# Fitting a minibinder to a DUF4832 protein

A tyrosine on a surface loop marks this site on a DUF4832 domain-containing protein from Elioraea sp. Yellowstone. Around it lie acidic side chains and small nonpolar patches, faced by helices 1 and 3 of a 70-residue minibinder.

Target sequence: MPPPASRDDETERRLAREGARRGAVQVTLRWESTADLDLYVACPSGAMISYANPRACGGELDVDMNVGLRRVRDPIENVTWPEAAAPSGTYRVLVSNLGEADGRTAAVPFLVRIKLGERIEEVRGTARSAEPRQVASFTVP

Starting binder: QNIFKKQVTKLIHTLKFLMKMVGASEEEKEKYKKYIKRFEKIGNDEKENKKLFIELSEFYHEVYDIYLNQ

Predicted complex (target, then binder):
Amino acid sequence: MPPPASRDDETERRLAREGARRGAVQVTLRWESTADLDLYVACPSGAMISYANPRACGGELDVDMNVGLRRVRDPIENVTWPEAAAPSGTYRVLVSNLGEADGRTAAVPFLVRIKLGERIEEVRGTARSAEPRQVASFTVP
Amino acid sequence: QNIFKKQVTKLIHTLKFLMKMVGASEEEKEKYKKYIKRFEKIGNDEKENKKLFIELSEFYHEVYDIYLNQ
């Protein structure tokens, strides 16, 4: 059973705030500071969804926050696939941390949510590296 | 604020990650690393940084295409 949608579903609140798409497969990244974290998703083919290539393997990064002049303390980034669009295989989720606007880089806790149809998996971690680092994987049957 | 400086910095790190997965020779990877160093000394001139971002973006996509076709 999926977790109930509750007043504690901060990921859904931020998605709604940004007018983010929803999908049959969905990967979100949220964190609690103005640090510039970035979400990457490597498809089974090796193609990579990121700010540099926002569309690959049928999926799209449609919300990419803290990249410009405006920074918020409750950011979210969002990658979605429409129904039946995600190829079967193993995906890798990676996160990078470019730090604050003033150049300081501190370890930043994050939450990755992976939605596969009605199933939801959450992965917590800490982003330290400006180079993308794998933090999770998932398989689309 | 200098948005292109941030974008160049992001691309450098993404590119370094991508280069670990590219099946290029050590000689070719060293050539790439030398080229990338030019972009690591970016200043605060917005026009110059925009030109650097465009140039680095073209190089990133070139390496990305190599990676996808291996």
């Amino acid at each position: 059973m999926p977790p109930p949608a509750s007043r504690d579903d901060e990921t859904e609140r931020r998605l709604a705030r940004e007018g983010a798409r929803r999908g049959a497969v969905q990967v979100t990244l949220r964190w609690e500071s103005t640090a510039d974290l970035d979400l990457y998703v490597a498809c089974p083919s090796g193609a990579m969804i990121s700010y540099a290539n926002p569309r690959a393997c049928g999926g799209e990064l449609d919300v990419d926050m803290n990249v410009g002049l405006r920074r918020v303390r409750d950011p979210i980034e969002n990658v979605t696939w429409p129904e039946a669009a995600a190829p079967s295989g193993t995906y890798r989720v990676l996160v990078s941390n470019l730090g604050e606007a003033d150049g300081r880089t501190a370890a930043v806790p994050f939450l990755v949510r992976i939605k596969l149809g009605e199933r939801i998996e959450e992965v917590r971690g800490t982003a330290r590296s400006a180079e993308p680092r794998q933090v999770a994987s998932f398989t689309v049957p | 604020q200098n948005i292109f400086k941030k974008q160049v910095t992001k691309l450098i790190h993404t590119l370094k990650f991508l280069m670990k997965m590219v099946g290029a020779s050590e000689e070719e990877k060293e050539k790439y690393k030398k080229y990338i160093k030019r972009f690591e000394k970016i200043g605060n001139d917005e026009k110059e940084n925009k030109k650097l971002f465009i140039e680095l973006s073209e190089f990133y996509h070139e390496v990305y295409d190599i990676y996808l076709n291996q």

All structures and binding changes here are computed, not measured. Each round mutates the binder and is compared with the baseline, the best design so far.

## Helix 1 and the acidic side chains

Binder K6 forms a salt bridge with target D36 but lies near the target's positive R71. Does K6H leave binding unchanged? No, predicted binding goes up. H6 hydrogen-bonds to D36 and packs against both it and target L98. A mostly neutral histidine probably keeps a polar link while easing repulsion from R71. K6H enters the baseline.

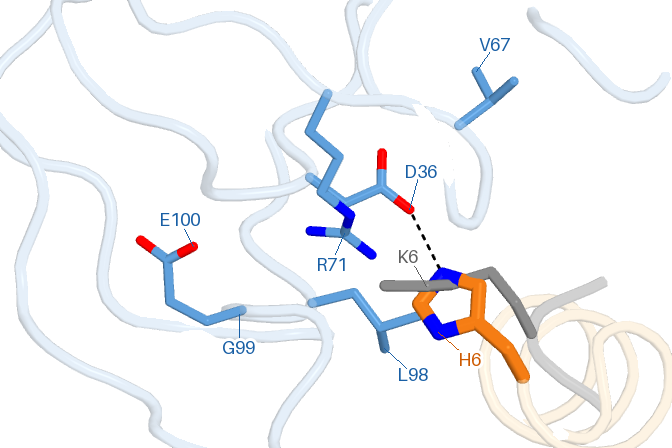
K6H near target D36, R71 and L98, with the old side chain gray, the new one orange and target residues blue. Only one of the repeated predictions is pictured each time, with dashes for its possible hydrogen bonds; a bond that most other predictions lack is treated as absent in the text.

Binder K20 rests against target E131 in a salt bridge. Is K20R better, worse or equivalent? Worse, by prediction. Arginine keeps the bridge but loses the packing, so charge alone may not replace lysine's fit. The baseline stays.

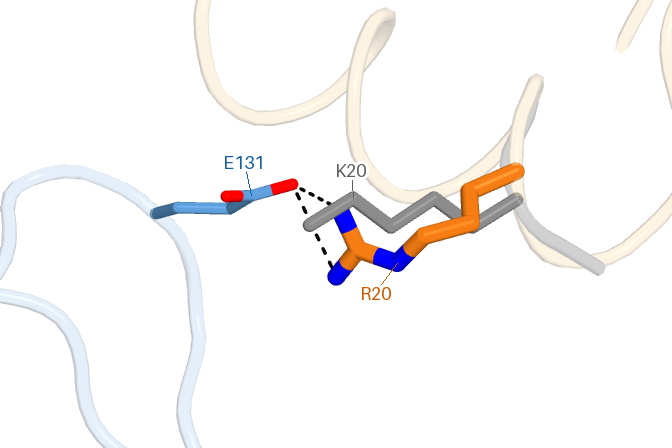
K20R beside target E131.

Binder H6 engages target D36 and L98, H13 touches target A130, and T14 hydrogen-bonds to target Y40 and Y51. Will the target be bound less tightly after H6L, H13Y and T14S? Yes, far less tightly in the model, which finds no reliable pose. Leucine cannot hydrogen-bond to D36, but the blame cannot be assigned to one mutation.

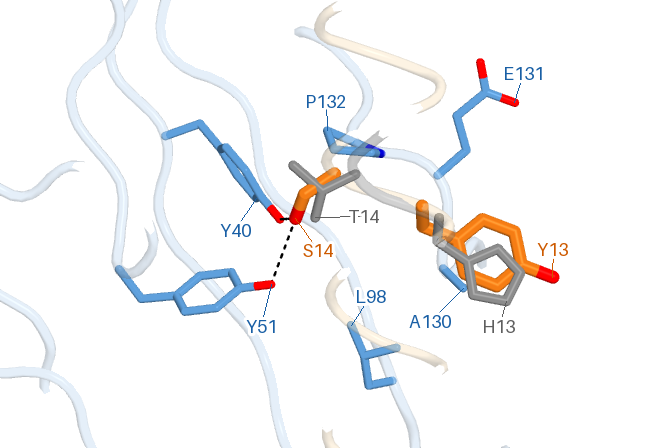
H13Y and T14S near target Y40, Y51 and A130.

## The central tyrosines and helix 3

Binder K10 forms salt bridges with target D36 and D38, L11 grazes target Y51, and Y60 contacts target A52 and N53. Would K10Y, L11I and Y60L compromise the hold? Yes, severely, the prediction suggests. No trustworthy complex emerges. Removing the positive charge between the aspartates is a plausible cause, though untested alone.

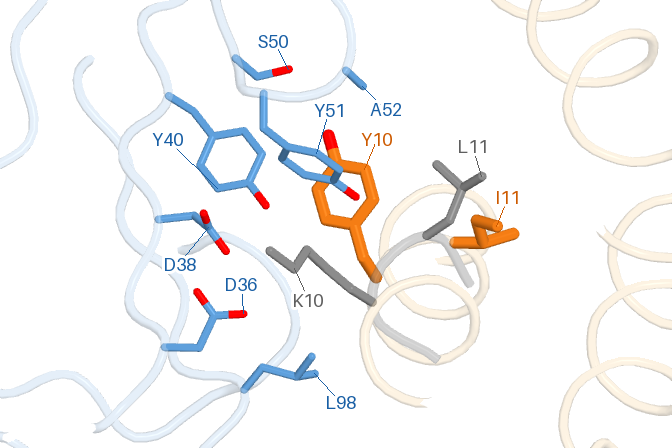
K10Y and L11I, overlaid on the earlier pose near target D36, D38 and Y51.

Binder Y64 hydrogen-bonds to the backbone of target M48 and lies against target N53. Does Y64R, together with K10Q and L11F at the aspartates and Y51, leave binding unchanged? No, computed binding falls sharply and the placement is uncertain. Both helices lose their usual chemistry at once, and either loss could matter.

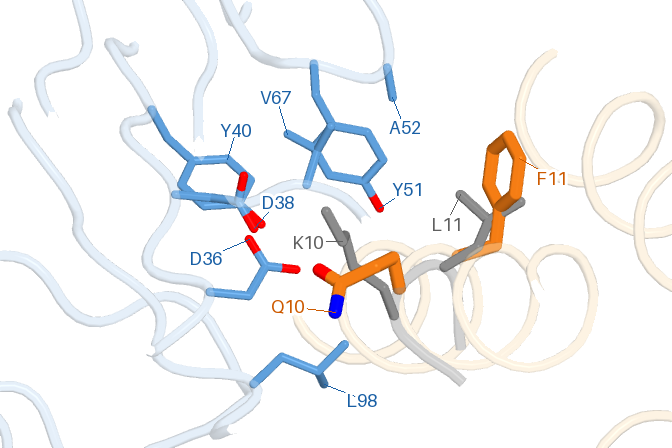
K10Q and L11F, overlaid on the earlier pose near target D36, D38 and Y51.

Binder Q1 only brushes target L69. Does Q1M make a better, worse or equivalent binder? A roughly equivalent one, as modelled. Methionine just reaches target A101, and contacts elsewhere shift both ways. This terminus seems to contribute little, and Q1 stays.

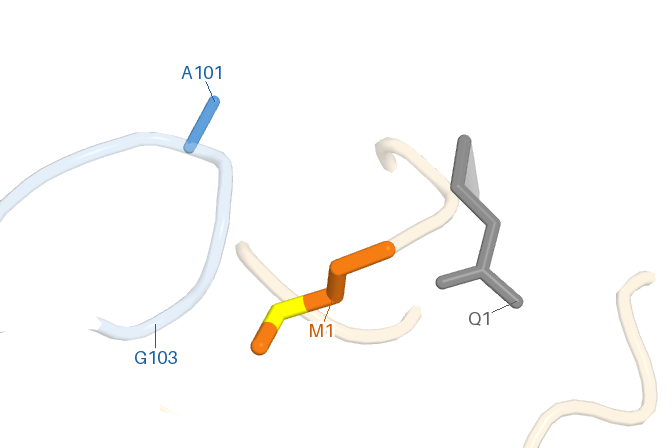
Q1M near target A101 and G103, with the old binder overlaid on the new pose.

Binder H13 meets target A130, T14 bonds to target Y40 and Y51, and Y64 bonds to target M48. Will binding be looser after H13V, T14W and Y64T? Yes, it is predicted to be much looser, with no dependable pose. Tryptophan may crowd the tyrosines, while threonine probably lacks Y64's reach.

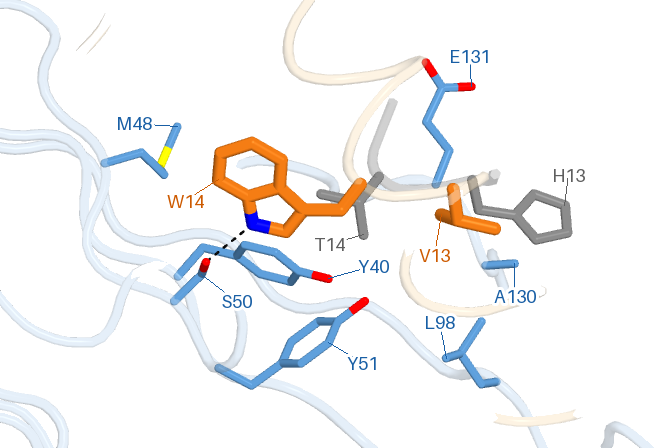
T14W and H13V near target Y40, Y51 and A130.

Binder Y67 lies against target G46 and hydrogen-bonds to its backbone. Would Y67H weaken the hold? Unlikely, as the predicted hold stays about the same. Histidine makes no lasting target contact, while helix 1 gains some packing. The G46 bond looks dispensable, but the baseline keeps Y67.

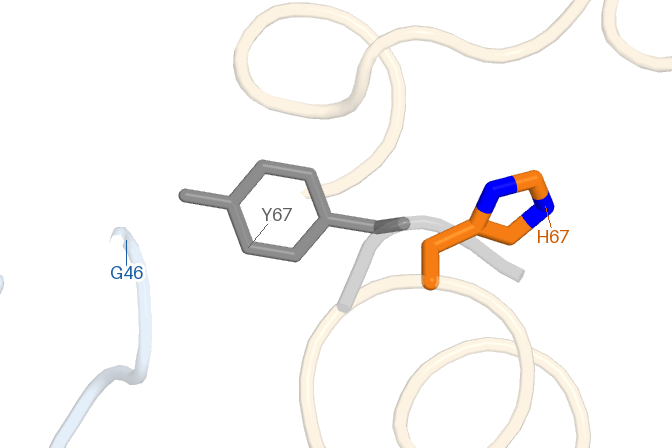
Y67H beside target G46.

Binder F17 nestles among target M48, L94, E131 and P132, while K10 pairs with the target's aspartates and K20 with E131. Do K10H, F17I and K20R leave binding unchanged? No, expected binding drops steeply, and the model cannot place the binder with confidence. Less charge at position 10 and a smaller side chain at 17 may add to the cost already seen for K20R.

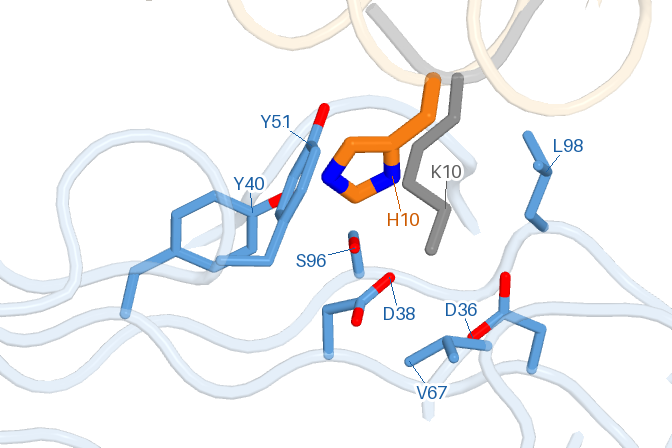
K10H, overlaid on the earlier pose near target D36, D38 and Y51.

Binder L68 touches target A47, K10 bridges the target's aspartates, and Y64 lies by target M48 and N53. Are K10R, Y64R and L68S together better, worse or equivalent? Far worse, by computation. R10 keeps its salt bridges and adds one to target D64. R64 bonds to N53 but no longer to M48, and S68 loses contact. The losses along helix 3 may outweigh the extra charge pairing.

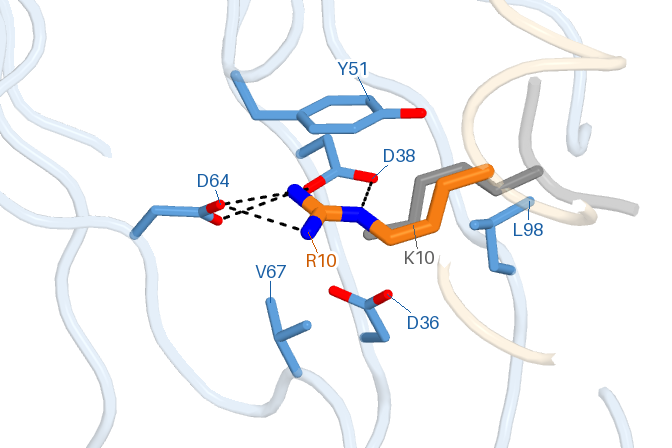
K10R among target D36, D38, D64 and Y51.

Binder H6 bonds to target D36, K20 to target E131 and Y64 to target M48. Will the target be held less tightly after H6K, K20E and Y64F? Yes, far less tightly in the prediction, without a credible pose. Lysine returns near target R71, glutamate would face the like-charged E131, and phenylalanine lacks a hydroxyl. Each could contribute.

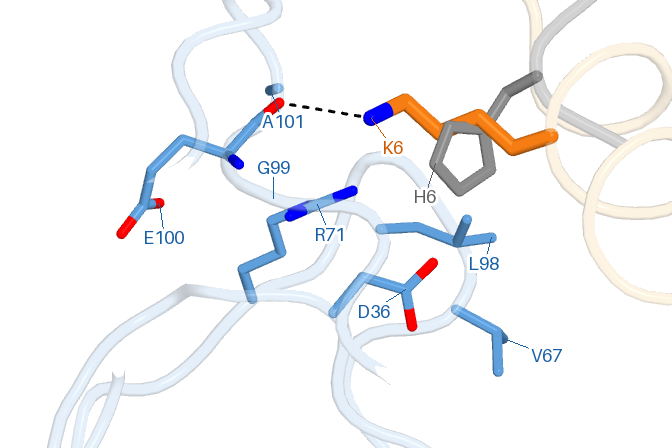
H6K near target D36, R71 and L98.

Would Y64A alone compromise the hold, given the tyrosine's contacts with target M48 and N53? Yes, the modelled hold weakens greatly and the pose becomes unreliable. Alanine offers neither ring nor hydroxyl. This single mutation points to Y64 as an anchor, consistent with the large losses in every combination that replaces it.

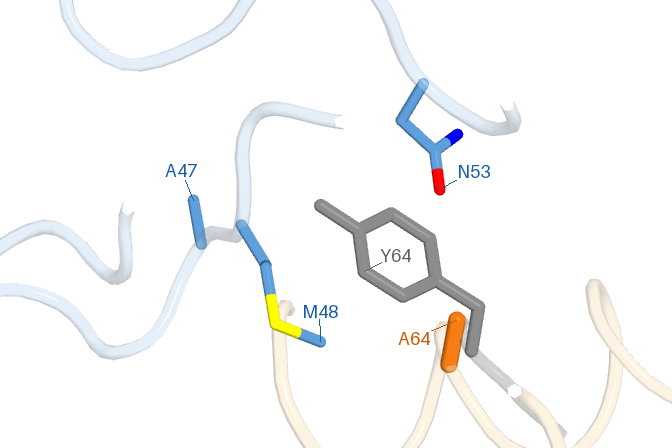
Y64A, overlaid on the earlier pose near target A47, M48 and N53.

## The rim of the interface

Binder K20 pairs with target E131, M21 has no regular target contact, and L68 touches target A47. Do K20R, M21E and L68F leave binding unchanged? No, predicted binding rises. R20 keeps the E131 salt bridge, E21 forms one with target R92, and F68 covers target G46 and A47 as binder Y67 lets go of G46. Since K20R alone does worse, the new charge pair, the broader ring or both probably supply the gain. All three join the baseline.

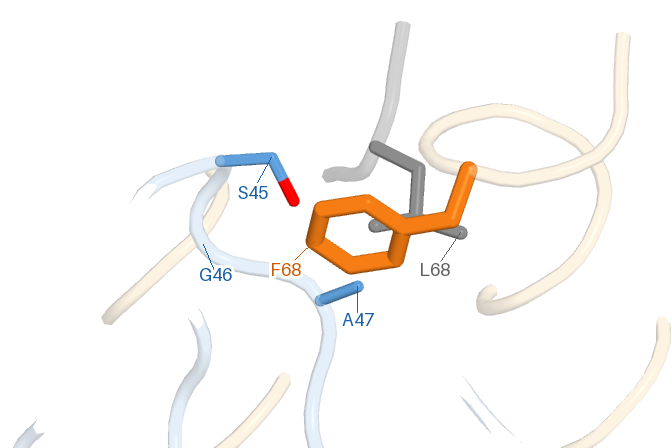
L68F beside target S45, G46 and A47.

Binder Q7 makes only glancing contact with target V67. Is Q7M better, worse or equivalent? Far worse, according to the model. Methionine packs against V67, while binder H6 loses its packing with target L98. These small shifts do not explain so large a drop. The baseline is unchanged.

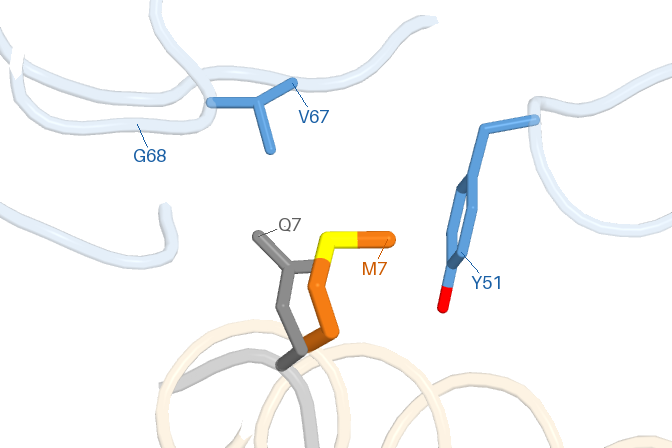
Q7M near target Y51, V67 and G68.

Binder H13 rests on target A130. Will the target be bound less tightly after H13Y? No, about equally tightly by prediction. The larger ring also reaches target E131, while binder Y64 loses a hydrogen bond to target N53. Tyrosine seems tolerated but is not adopted here.

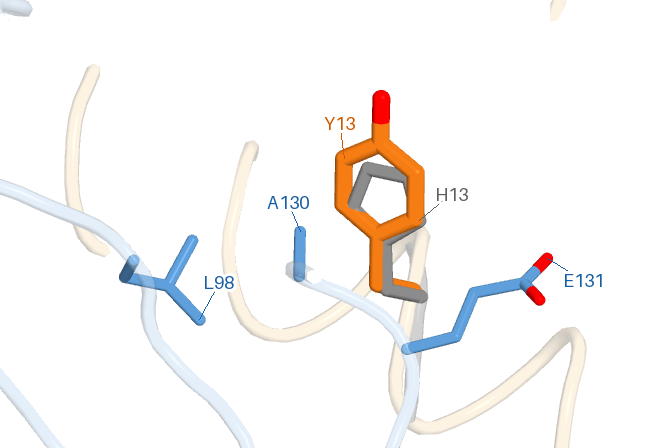
H13Y near target L98, A130 and E131.

Binder L18 has no persistent target contact, Q7 skims target V67, and H13 meets target A130. Would Q7M, H13Y and L18F together compromise the hold? Unlikely, as the computed hold tightens. F18 reaches target M48, Y13 covers A130 and E131, and M7 sits clear of the target. An aromatic ring suits methionine, making L18F a plausible contributor, but it is never tested alone. Q7M's effect appears to depend on context. All three are carried forward.

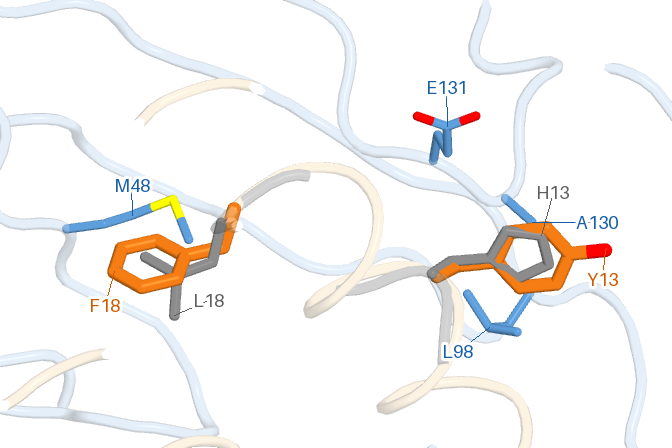
H13Y and L18F near target M48, A130 and E131.

## Away from the contact surface

Binder E26 and E30 in helix 2, and L52 in helix 3, make no sustained contact with the target. Do E26K, E30K and L52M leave binding unchanged? No, predicted binding falls greatly. The new residues also stay off the target, yet binder T9 and T14 lose packing against target L98 and Y40, respectively. Altered charge or internal packing might shift the helices, but the contacts leave the cause unclear. The baseline stands.

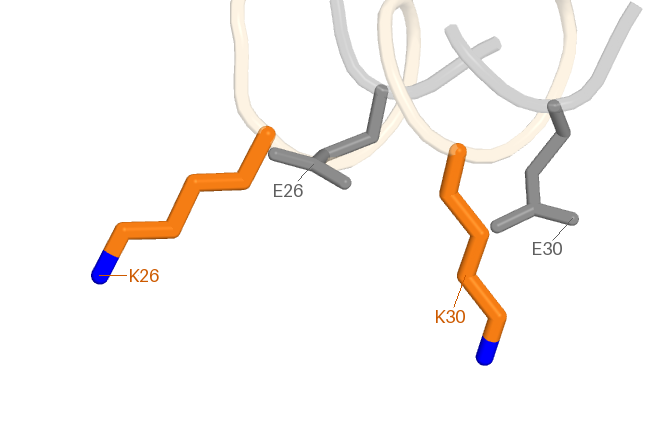
E26K and E30K, with the old binder overlaid on the new pose and no target residue close enough to draw.

## What the target wants

The best design carries K6H, Q7M, H13Y, L18F, K20R, M21E and L68F. It is predicted to bind far better than the start, with a confidently modelled interface.

Final binder: QNIFKHMVTKLIYTLKFFMREVGASEEEKEKYKKYIKRFEKIGNDEKENKKLFIELSEFYHEVYDIYFNQ

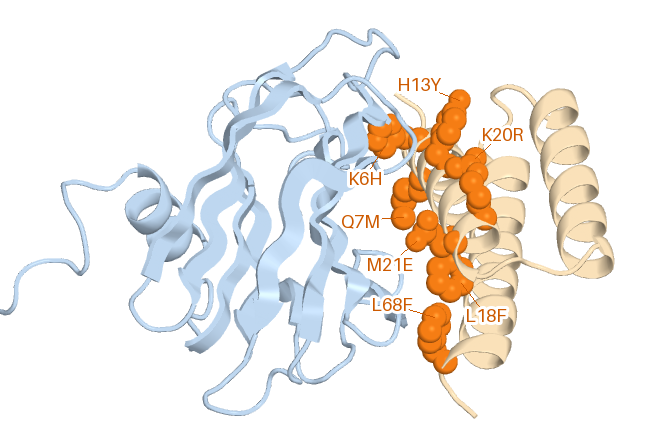
The final complex, with the target pale blue, the binder pale orange and side chains that differ from the start as orange spheres.

On helix 1, the predictions favor histidine over lysine at position 6, between target D36 and R71. They support keeping K10 against target D36 and D38, T14 at target Y40 and Y51, and F17 against target M48, L94 and P132, although these binder residues are only changed in combinations. Farther along, the favored design has an aromatic ring at 18 for M48, a positive charge at 20 for target E131 and a negative one at 21 for target R92.

On helix 3, the clearest predicted need is tyrosine at 64, which bonds to target M48 and N53. Phenylalanine at 68 appears to suit the small target residues G46 and A47. Binder positions 1, 13 and 67 tolerate the substitutions tried singly.

The predictions argue against replacing Y64, stripping the charge from position 10, or making Q7M or K20R alone. They also caution against assuming that an added contact helps, or that residues off the interface are free to change.